Researcher: The target is archaeal SRP19, with this sequence: MSEDRAIVIYPEYFDFNLNRSQGRKVPVNISVKKPNVEEIFGILKNLGSSVKKSQKSHSSNWHSELGSINLFYEGTKVSLLHKIGKELKIIRKTD

The starting nanobody is: QVQLQESGGGLVQAGGSLRLSCAASGTSVGYRQMGWYRQAPGKEREFVATINYRRITNYADSVKGRFTISRDNAKNTVYLQMNSLKPEDTAVYYCAVDSLYSDDPDYWGQGTQVTVSS

Computed backbone of the complex, before any changes:
């Protein structure tokens, strides 16, 4: 069996208003204002990744109450995050 | 808290048409994969159609070519246009937000009855 990578995704990774040291993990040009876990769920469903939802709502940051997303992915975390960021821009442009 | 409210069900003759609506609140219909499911009496709930954030659609084989799923982001509403209805389409139709990793959707509407008479 191949080893899938265990990955945790937080909405803050895509937050246009954070710098890298504050938690952003993708370039600003594929970041959005107030990223939402619901958008990320929709994107991951479309990518066909095997994913386990996390209920981590108790961080020191109340706006992250929506939790994080736990999943297994056969590629790298960086490649997945960049795919998600690009799709977030698509969601925001179509509306 | 996501809420889904279906409407547009009713009694229709075989060969007729109906359009179902699903008004959503608490999320945008453009964010998640939205779906229609149906359940006939004594049967398991079954998949009918889905639409995702890119407007990519999927249909159950039994409804392909007859049913069309769509959405209107401004009205935050998902639709199911049902044409060439058959008695076997009789069921309660549910709007849903699909789950990421489960066969069961994360949120369901209350359902709307569709009855197709011969």

Modeller: All structures and binding effects discussed here are inferred by computation, not observed in experiments.

Researcher: Numbering sequentially along each chain, what does the binder swap p.Leu100Ala do?

Modeller: The modelled interface improves, and this mutant becomes the incumbent. Leu100, in the CDR3 loop, lies against the target's Phe41, Leu44 and Lys45. Alanine gives up Phe41 but still meets Leu44 and Lys45. Since less contact does better, leucine may be an awkward fit against this helix.

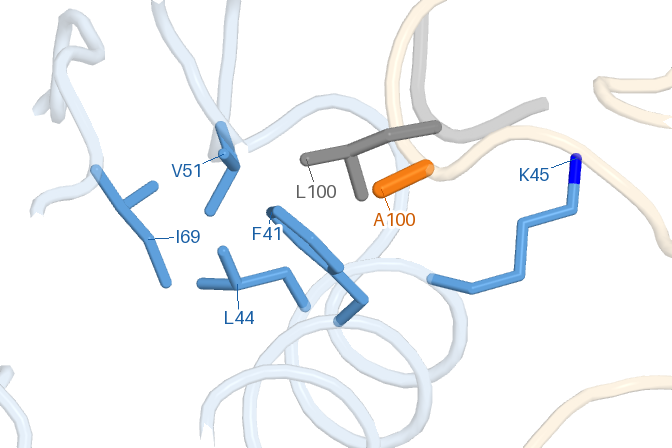
Close-up of p.Leu100Ala near Phe41, Leu44 and Lys45, with the old side chain gray, the new one orange and target residues blue. Each close-up shows one of several predicted models, with close polar atoms joined by dashes; a bond that most other predictions lack is treated as absent in the text.

Researcher: What about p.Tyr31Trp, p.Tyr101Phe and p.Ser102Pro together?

Modeller: That mutant ranks far lower, with no reliable placement on the target. In the incumbent, Tyr31 of CDR1 rests on the target's Glu38, Glu39 and Ile91. Tyr101 covers target Val51, Lys52, Lys53 and Trp62, while binder Ser102 grazes Lys45. Both rings stay aromatic and proline restricts the backbone, but the contacts don't reveal what causes the loss.

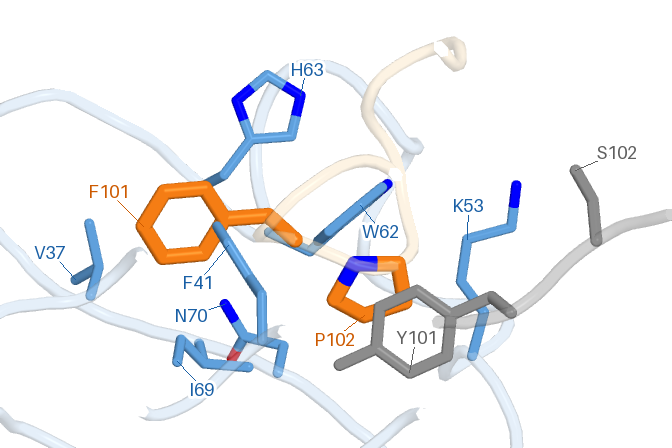
p.Tyr101Phe and p.Ser102Pro overlaid on the incumbent's pose, near target Phe41, Lys53 and Trp62.

Researcher: And p.Thr27Lys, p.Tyr53Lys and p.Ser99Tyr?

Modeller: Predicted binding is much weaker, and the pose becomes uncertain. Tyr53, in CDR2, normally sits against the target's Gly42, Ile43 and Ile91 and hydrogen bonds to its Asn46 and Glu87. Lysine could pair with Glu87 but has no flat ring for packing. The other swaps put at risk Thr27's hydrogen bond to target Glu38 and Ser99's backbone bond to target Lys45, so the blame can't be assigned.

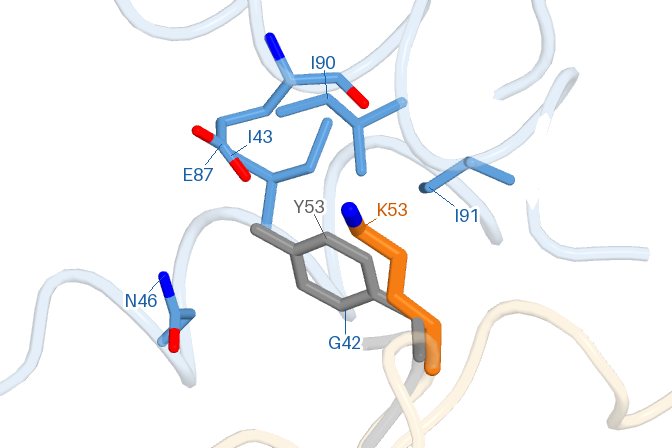
p.Tyr53Lys superimposed on the incumbent's pose, among target Gly42, Ile43, Asn46, Glu87 and Ile91.

Researcher: How do p.Gln33Ala, p.Arg54Met and p.Tyr101Ile fare?

Modeller: The modelled interface deteriorates sharply, leaving no dependable pose. Gln33 leans on the target's Lys45, and Arg54 forms a salt bridge with its Glu87 while touching Ile90. Alanine shortens the first side chain, methionine removes the second's charge, and isoleucine replaces the broad ring at 101 with a branched group. Any of these could contribute.

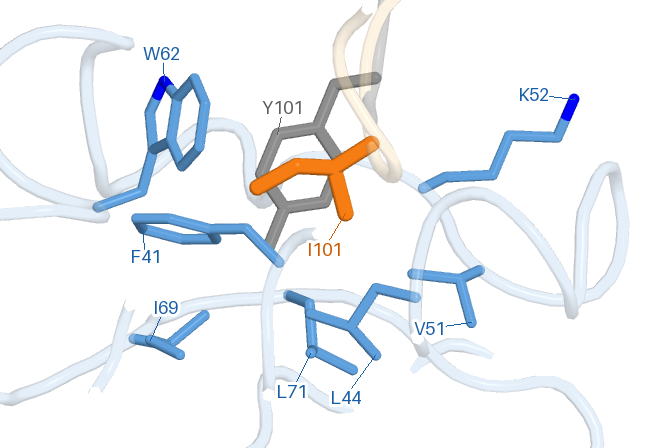
p.Tyr101Ile placed on the incumbent's pose, beside target Val51, Lys52 and Trp62.

Researcher: What happens with p.Arg32Leu, p.Ser99Lys and p.Tyr101Glu?

Modeller: The mutant ranks much lower and has no convincing docked position. Arg32, in CDR1, pairs with the target's Glu38 and lies along its Phe41; leucine cannot make that salt bridge. Lysine at 99 brings positive charge near target Lys45, and glutamate at 101 puts a charge where a ring meets target Val51 and Trp62. Each is a plausible liability.

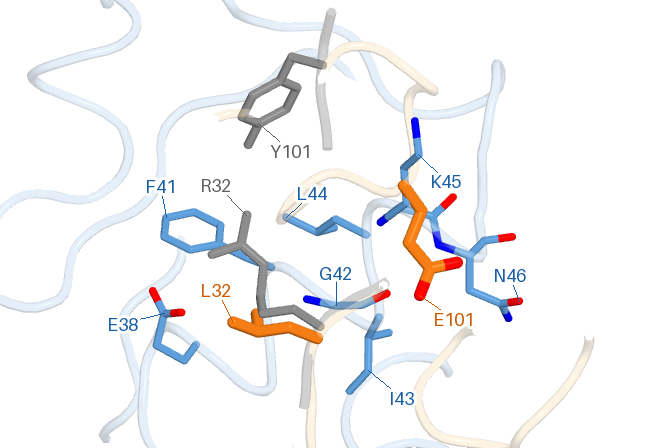
p.Tyr101Glu and p.Arg32Leu overlaid on the incumbent's pose, with target Glu38, Phe41, Leu44 and Lys45.

Researcher: Suppose p.Arg32Leu comes with p.Tyr101Phe and p.Asp106Gly.

Modeller: Predicted binding is again far weaker, with the placement unresolved. Asp106, in CDR3, has no consistent target contact, and phenylalanine preserves the ring at 101. That makes the lost salt bridge to target Glu38 a reasonable suspect, though glycine could also loosen the loop.

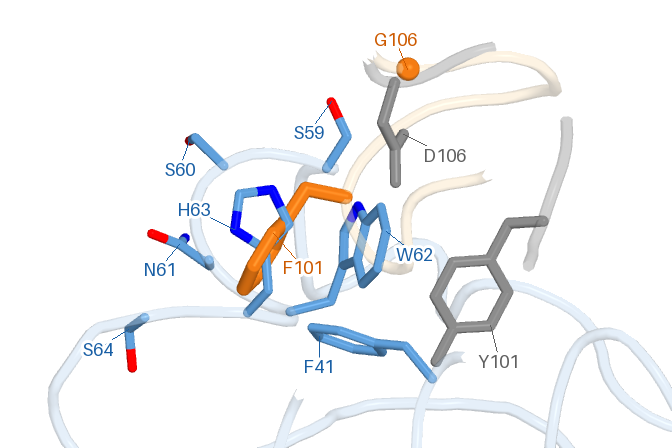
p.Tyr101Phe and p.Asp106Gly superimposed on the incumbent's pose, near target Phe41, Asn61 and Trp62.

Researcher: What do p.Asp98Glu, p.Ala100Pro and p.Tyr101Phe give?

Modeller: This mutant ranks higher, and all three swaps carry forward in the new incumbent. Pro100 keeps alanine's contacts with the target's Leu44 and Lys45 and adds Phe41 and Trp62. Phe101 retains tyrosine's partners and also reaches target Ile69 and Leu71. Glu98, like the aspartate, only brushes Lys45. A stiffer loop and a ring without a hydroxyl may suit this largely hydrophobic patch, although no swap's share is isolated.

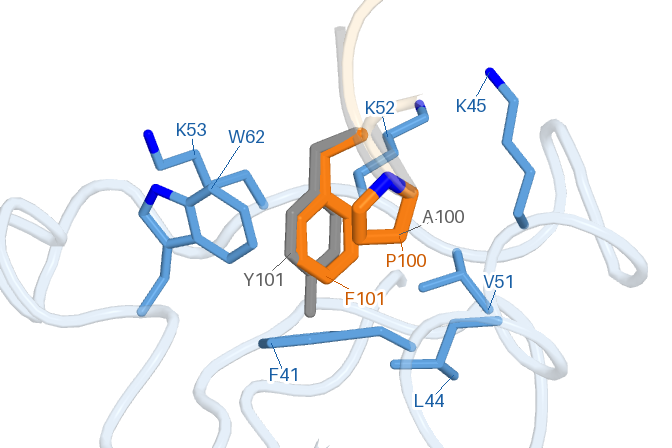
p.Tyr101Phe and p.Ala100Pro beside target Phe41, Leu44, Lys45, Val51 and Trp62.

Researcher: From there, what about p.Arg32Lys, p.Tyr53Phe and p.Pro100Ile?

Modeller: The modelled interface deteriorates badly, and no pose is trustworthy. Lysine keeps the charge facing target Glu38 but has less reach than arginine. Phenylalanine lacks the hydroxyl that Tyr53 can offer for hydrogen bonding near target Asn46 and Glu87. Isoleucine trades proline's compact ring for branched bulk. Even similar side chains can discard useful chemistry, though which loss matters here is unclear.

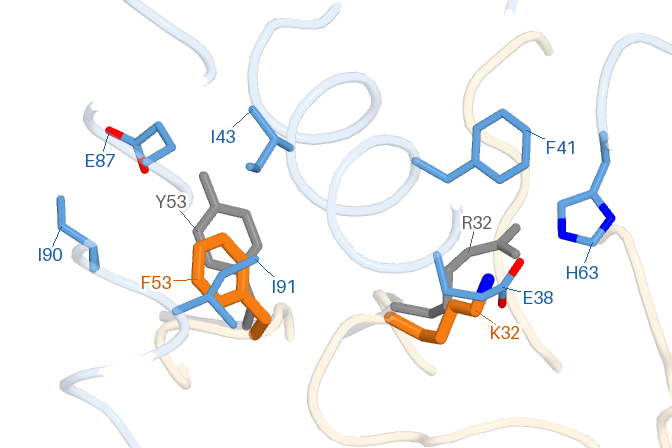
p.Tyr53Phe and p.Arg32Lys placed on the incumbent's pose, near target Glu38, Phe41, Ile43 and Glu87.

Researcher: And p.Tyr53Lys with p.Arg54Leu and p.Ser102Thr?

Modeller: It ranks far below the incumbent, without a settled position on the target. Binder Tyr53 and Arg54 both engage the target's Glu87, by hydrogen bond and salt bridge respectively, and the new lysine apparently cannot compensate for losing them. Ser102 hardly meets the target, so I suspect the CDR2 swaps more, without being able to clear threonine.

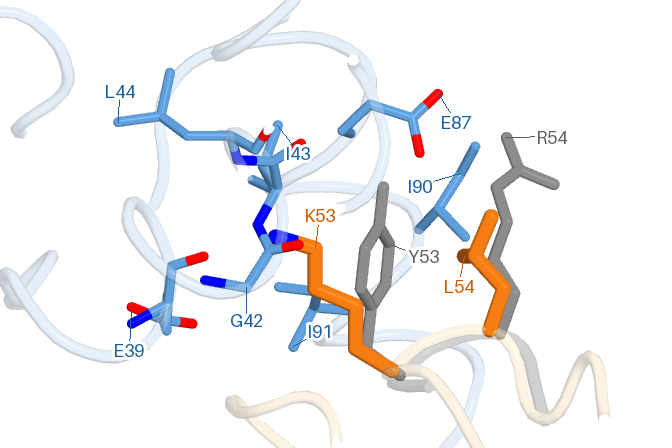
p.Tyr53Lys and p.Arg54Leu overlaid on the incumbent's pose, facing target Ile43, Glu87, Ile90 and Ile91.

Researcher: How about p.Tyr53Asp, p.Arg55Val and p.Pro100Leu?

Modeller: Predicted binding is much weaker, with no credible complex. Aspartate removes the ring at 53 and brings negative charge toward target Glu87, which could repel it. Leucine at 100 restores the residue that alanine outperformed. Arg55 only skims target Thr94, so valine has little direct contact to disrupt.

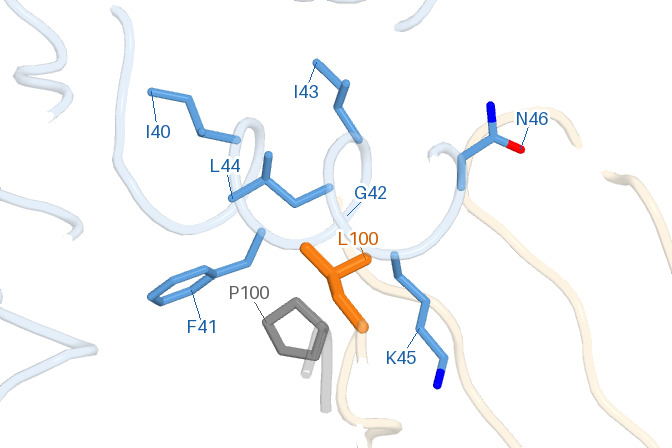
p.Pro100Leu superimposed on the incumbent's pose, against target Phe41, Leu44 and Lys45.

Researcher: What comes of p.Thr27Leu, p.Arg55Asn and p.Asp106Ser?

Modeller: The ranking is far lower, and the binder's location is in doubt. Leucine has no hydroxyl to reproduce Thr27's hydrogen bond to target Glu38. Asp106 touches target Trp62 in this incumbent, while Arg55 is marginal at target Thr94. These modest contacts don't readily explain so large a drop.

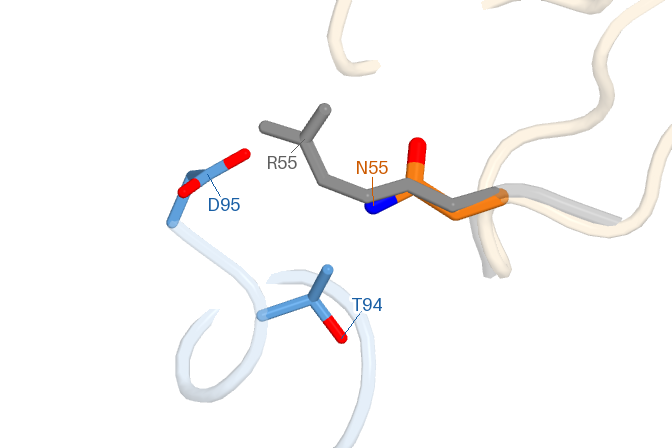
p.Arg55Asn placed on the incumbent's pose, near target Thr94 and Asp95.

Researcher: And p.Tyr31His, p.Asn52Gln and p.Phe101Gln?

Modeller: The modelled interface deteriorates greatly, with no well-defined pose. Histidine offers a smaller ring where Tyr31 meets the target's Asn36, Glu38, Glu39 and Ile91. Lengthening Asn52 in CDR2 may misalign its hydrogen bond to target Asn46. Glutamine at 101 puts a polar amide against target Val51, Trp62, Ile69 and Leu71, probably a poor match, though its effect isn't separable.

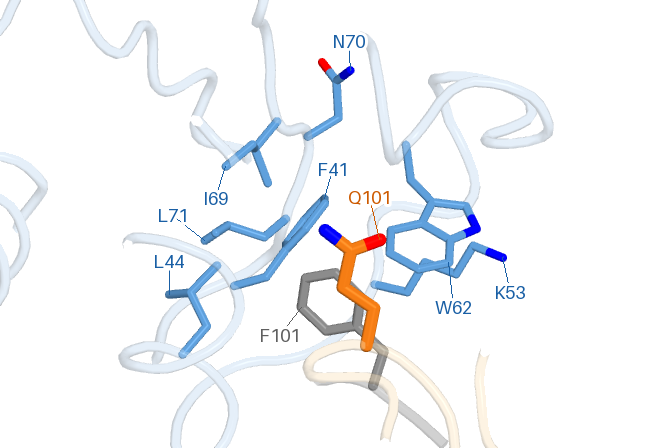
p.Phe101Gln overlaid on the incumbent's pose, near target Lys53, Trp62, Ile69 and Leu71.

Researcher: What does p.Pro100Gly do by itself?

Modeller: Predicted binding is far weaker. Proline nestles against the target's Phe41, Leu44, Lys45 and Trp62, whereas glycine only grazes the first three and Val51. Binder Ser99 loses its backbone hydrogen bond to Lys45, though Phe101 gains contact with Leu44. Given that alanine beats leucine, I infer that this position wants a compact side chain, and that glycine offers too little surface and too much flexibility.

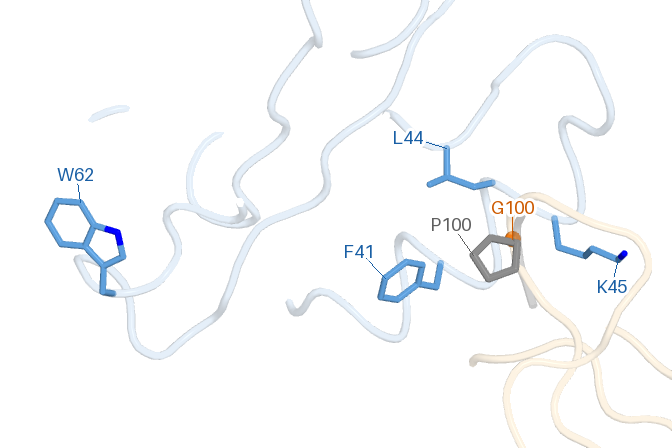
p.Pro100Gly beside target Phe41, Leu44, Lys45 and Trp62.

Researcher: And p.Ile56Asn alone?

Modeller: The ranking is essentially unchanged, so the incumbent stays. Neither isoleucine nor asparagine at this CDR2 position makes lasting contact with the target, which probably explains why a switch from hydrophobic to polar is tolerated.

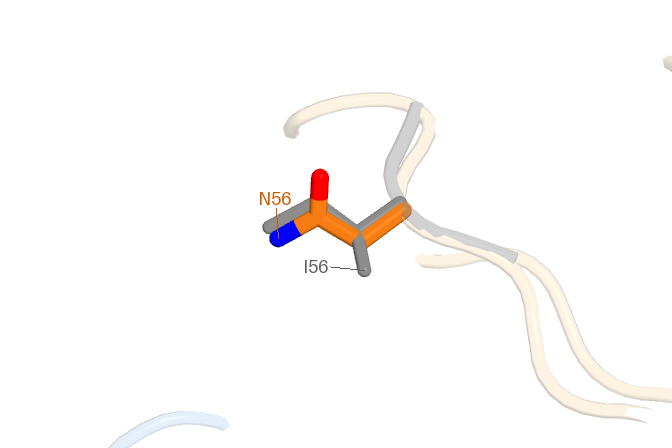
p.Ile56Asn, with no target residue close enough to be drawn.

Researcher: What about p.Pro100Leu, p.Phe101Tyr and p.Ser102Tyr?

Modeller: That mutant ranks far lower, and its docking is unreliable. Positions 100 and 101 revert to their starting residues, giving up the proline and phenylalanine pair that fits around target Trp62. Position 102 gains a large ring where serine just brushes target Lys45. Crowding within CDR3 is possible but unproven.

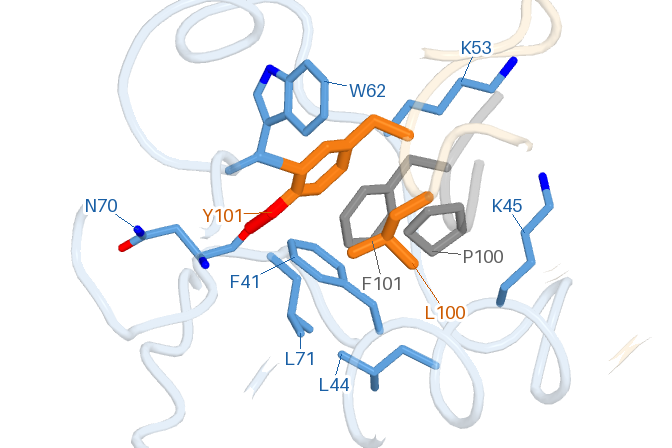
p.Phe101Tyr and p.Pro100Leu near target Phe41, Leu44, Lys45 and Trp62.

Researcher: How do p.Arg55Gly, p.Ser102Pro and p.Asp104Glu turn out?

Modeller: Predicted binding is weaker, so the incumbent remains. Gly55 loses arginine's faint touch on target Thr94, Pro102 grazes target Val51 instead of Lys45, and position 104 has no regular target contact either way. Nearby, binder Phe101 gains a backbone hydrogen bond to target Lys45, while Pro100 loses contact with Leu44 and Lys45. CDR3 seems to shift, but the cause of the decline is unclear.

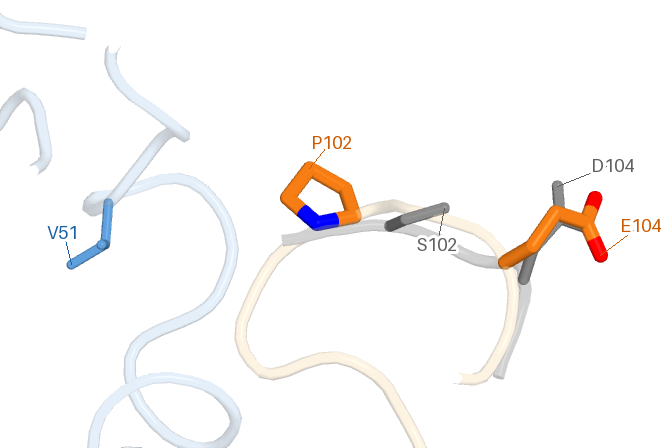
p.Ser102Pro and p.Asp104Glu, shown with target Val51.

Researcher: And p.Ser28Thr, p.Tyr31Trp and p.Ser102Pro?

Modeller: The modelled interface improves, and this mutant becomes the incumbent. Position 28 has no persistent target contact before or after. Trp31 keeps the target's Asn36, Glu38 and Glu39 but loses Ile91, and Pro102 skims Lys45 as serine does. Binder Phe101 again gains the backbone bond to Lys45, and Pro100 again lets go of Leu44 and Lys45. This time binder Asp103 also forms a salt bridge with target Lys53, which may help, though no single swap can take the credit.

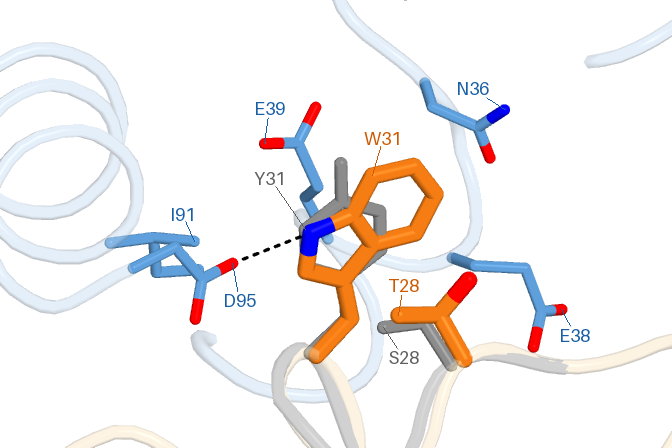
p.Tyr31Trp and p.Ser28Thr near target Asn36, Glu38, Glu39 and Ile91.

Researcher: Which design comes out best overall?

Modeller: That last mutant, carrying p.Ser28Thr, p.Tyr31Trp, p.Asp98Glu, p.Leu100Pro, p.Tyr101Phe and p.Ser102Pro relative to the start. It ranks far higher than the starting nanobody, and its predicted interface is moderately confident.

Its sequence is: QVQLQESGGGLVQAGGSLRLSCAASGTTVGWRQMGWYRQAPGKEREFVATINYRRITNYADSVKGRFTISRDNAKNTVYLQMNSLKPEDTAVYYCAVESPFPDDPDYWGQGTQVTVSS

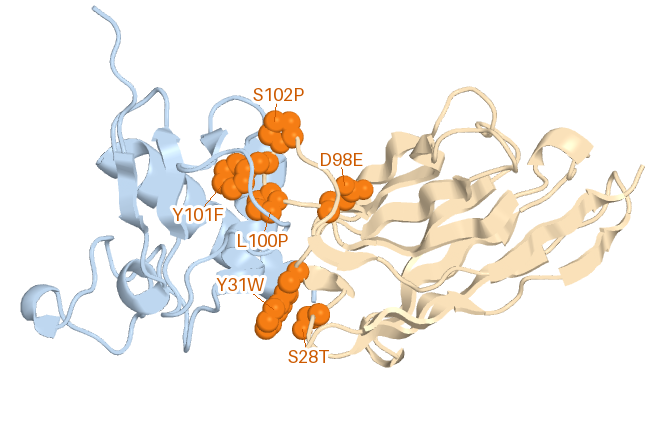
The whole final complex, with the target pale blue, the binder pale orange and side chains that differ from the start as orange spheres.

Researcher: So what does this target want from a binder?

Modeller: In CDR3, the predictions favor a compact residue at 100, with proline against the target's Phe41 and Trp62, and phenylalanine at 101 across its Val51, Lys52, Lys53, Trp62 and Leu71. The backbones of binder residues 99 and 101 hydrogen bond to target Lys45, and Asp103 pairs with target Lys53.

In CDR1, they favor a large aromatic at 31, with Thr27 and Arg32 engaging target Glu38 and Gln33 against target Lys45. In CDR2, they favor Tyr53, which combines packing with hydrogen bonds to target Asn46 and Glu87, and Arg54 for its salt bridge to Glu87. Framework Asn73 adds a hydrogen bond to target Asp95.

They disfavor glycine or leucine at 100. Removing the ring at 101 or replacing Arg32, Tyr53 or Arg54 also looks risky, although that evidence comes only from combined swaps. Context matters as well: Trp31, Phe101 and Pro102 rank far lower together alongside Ala100, yet all appear in the best design, with Thr28, Glu98 and Pro100. The predictions therefore favor judging each swap together with the loop around it.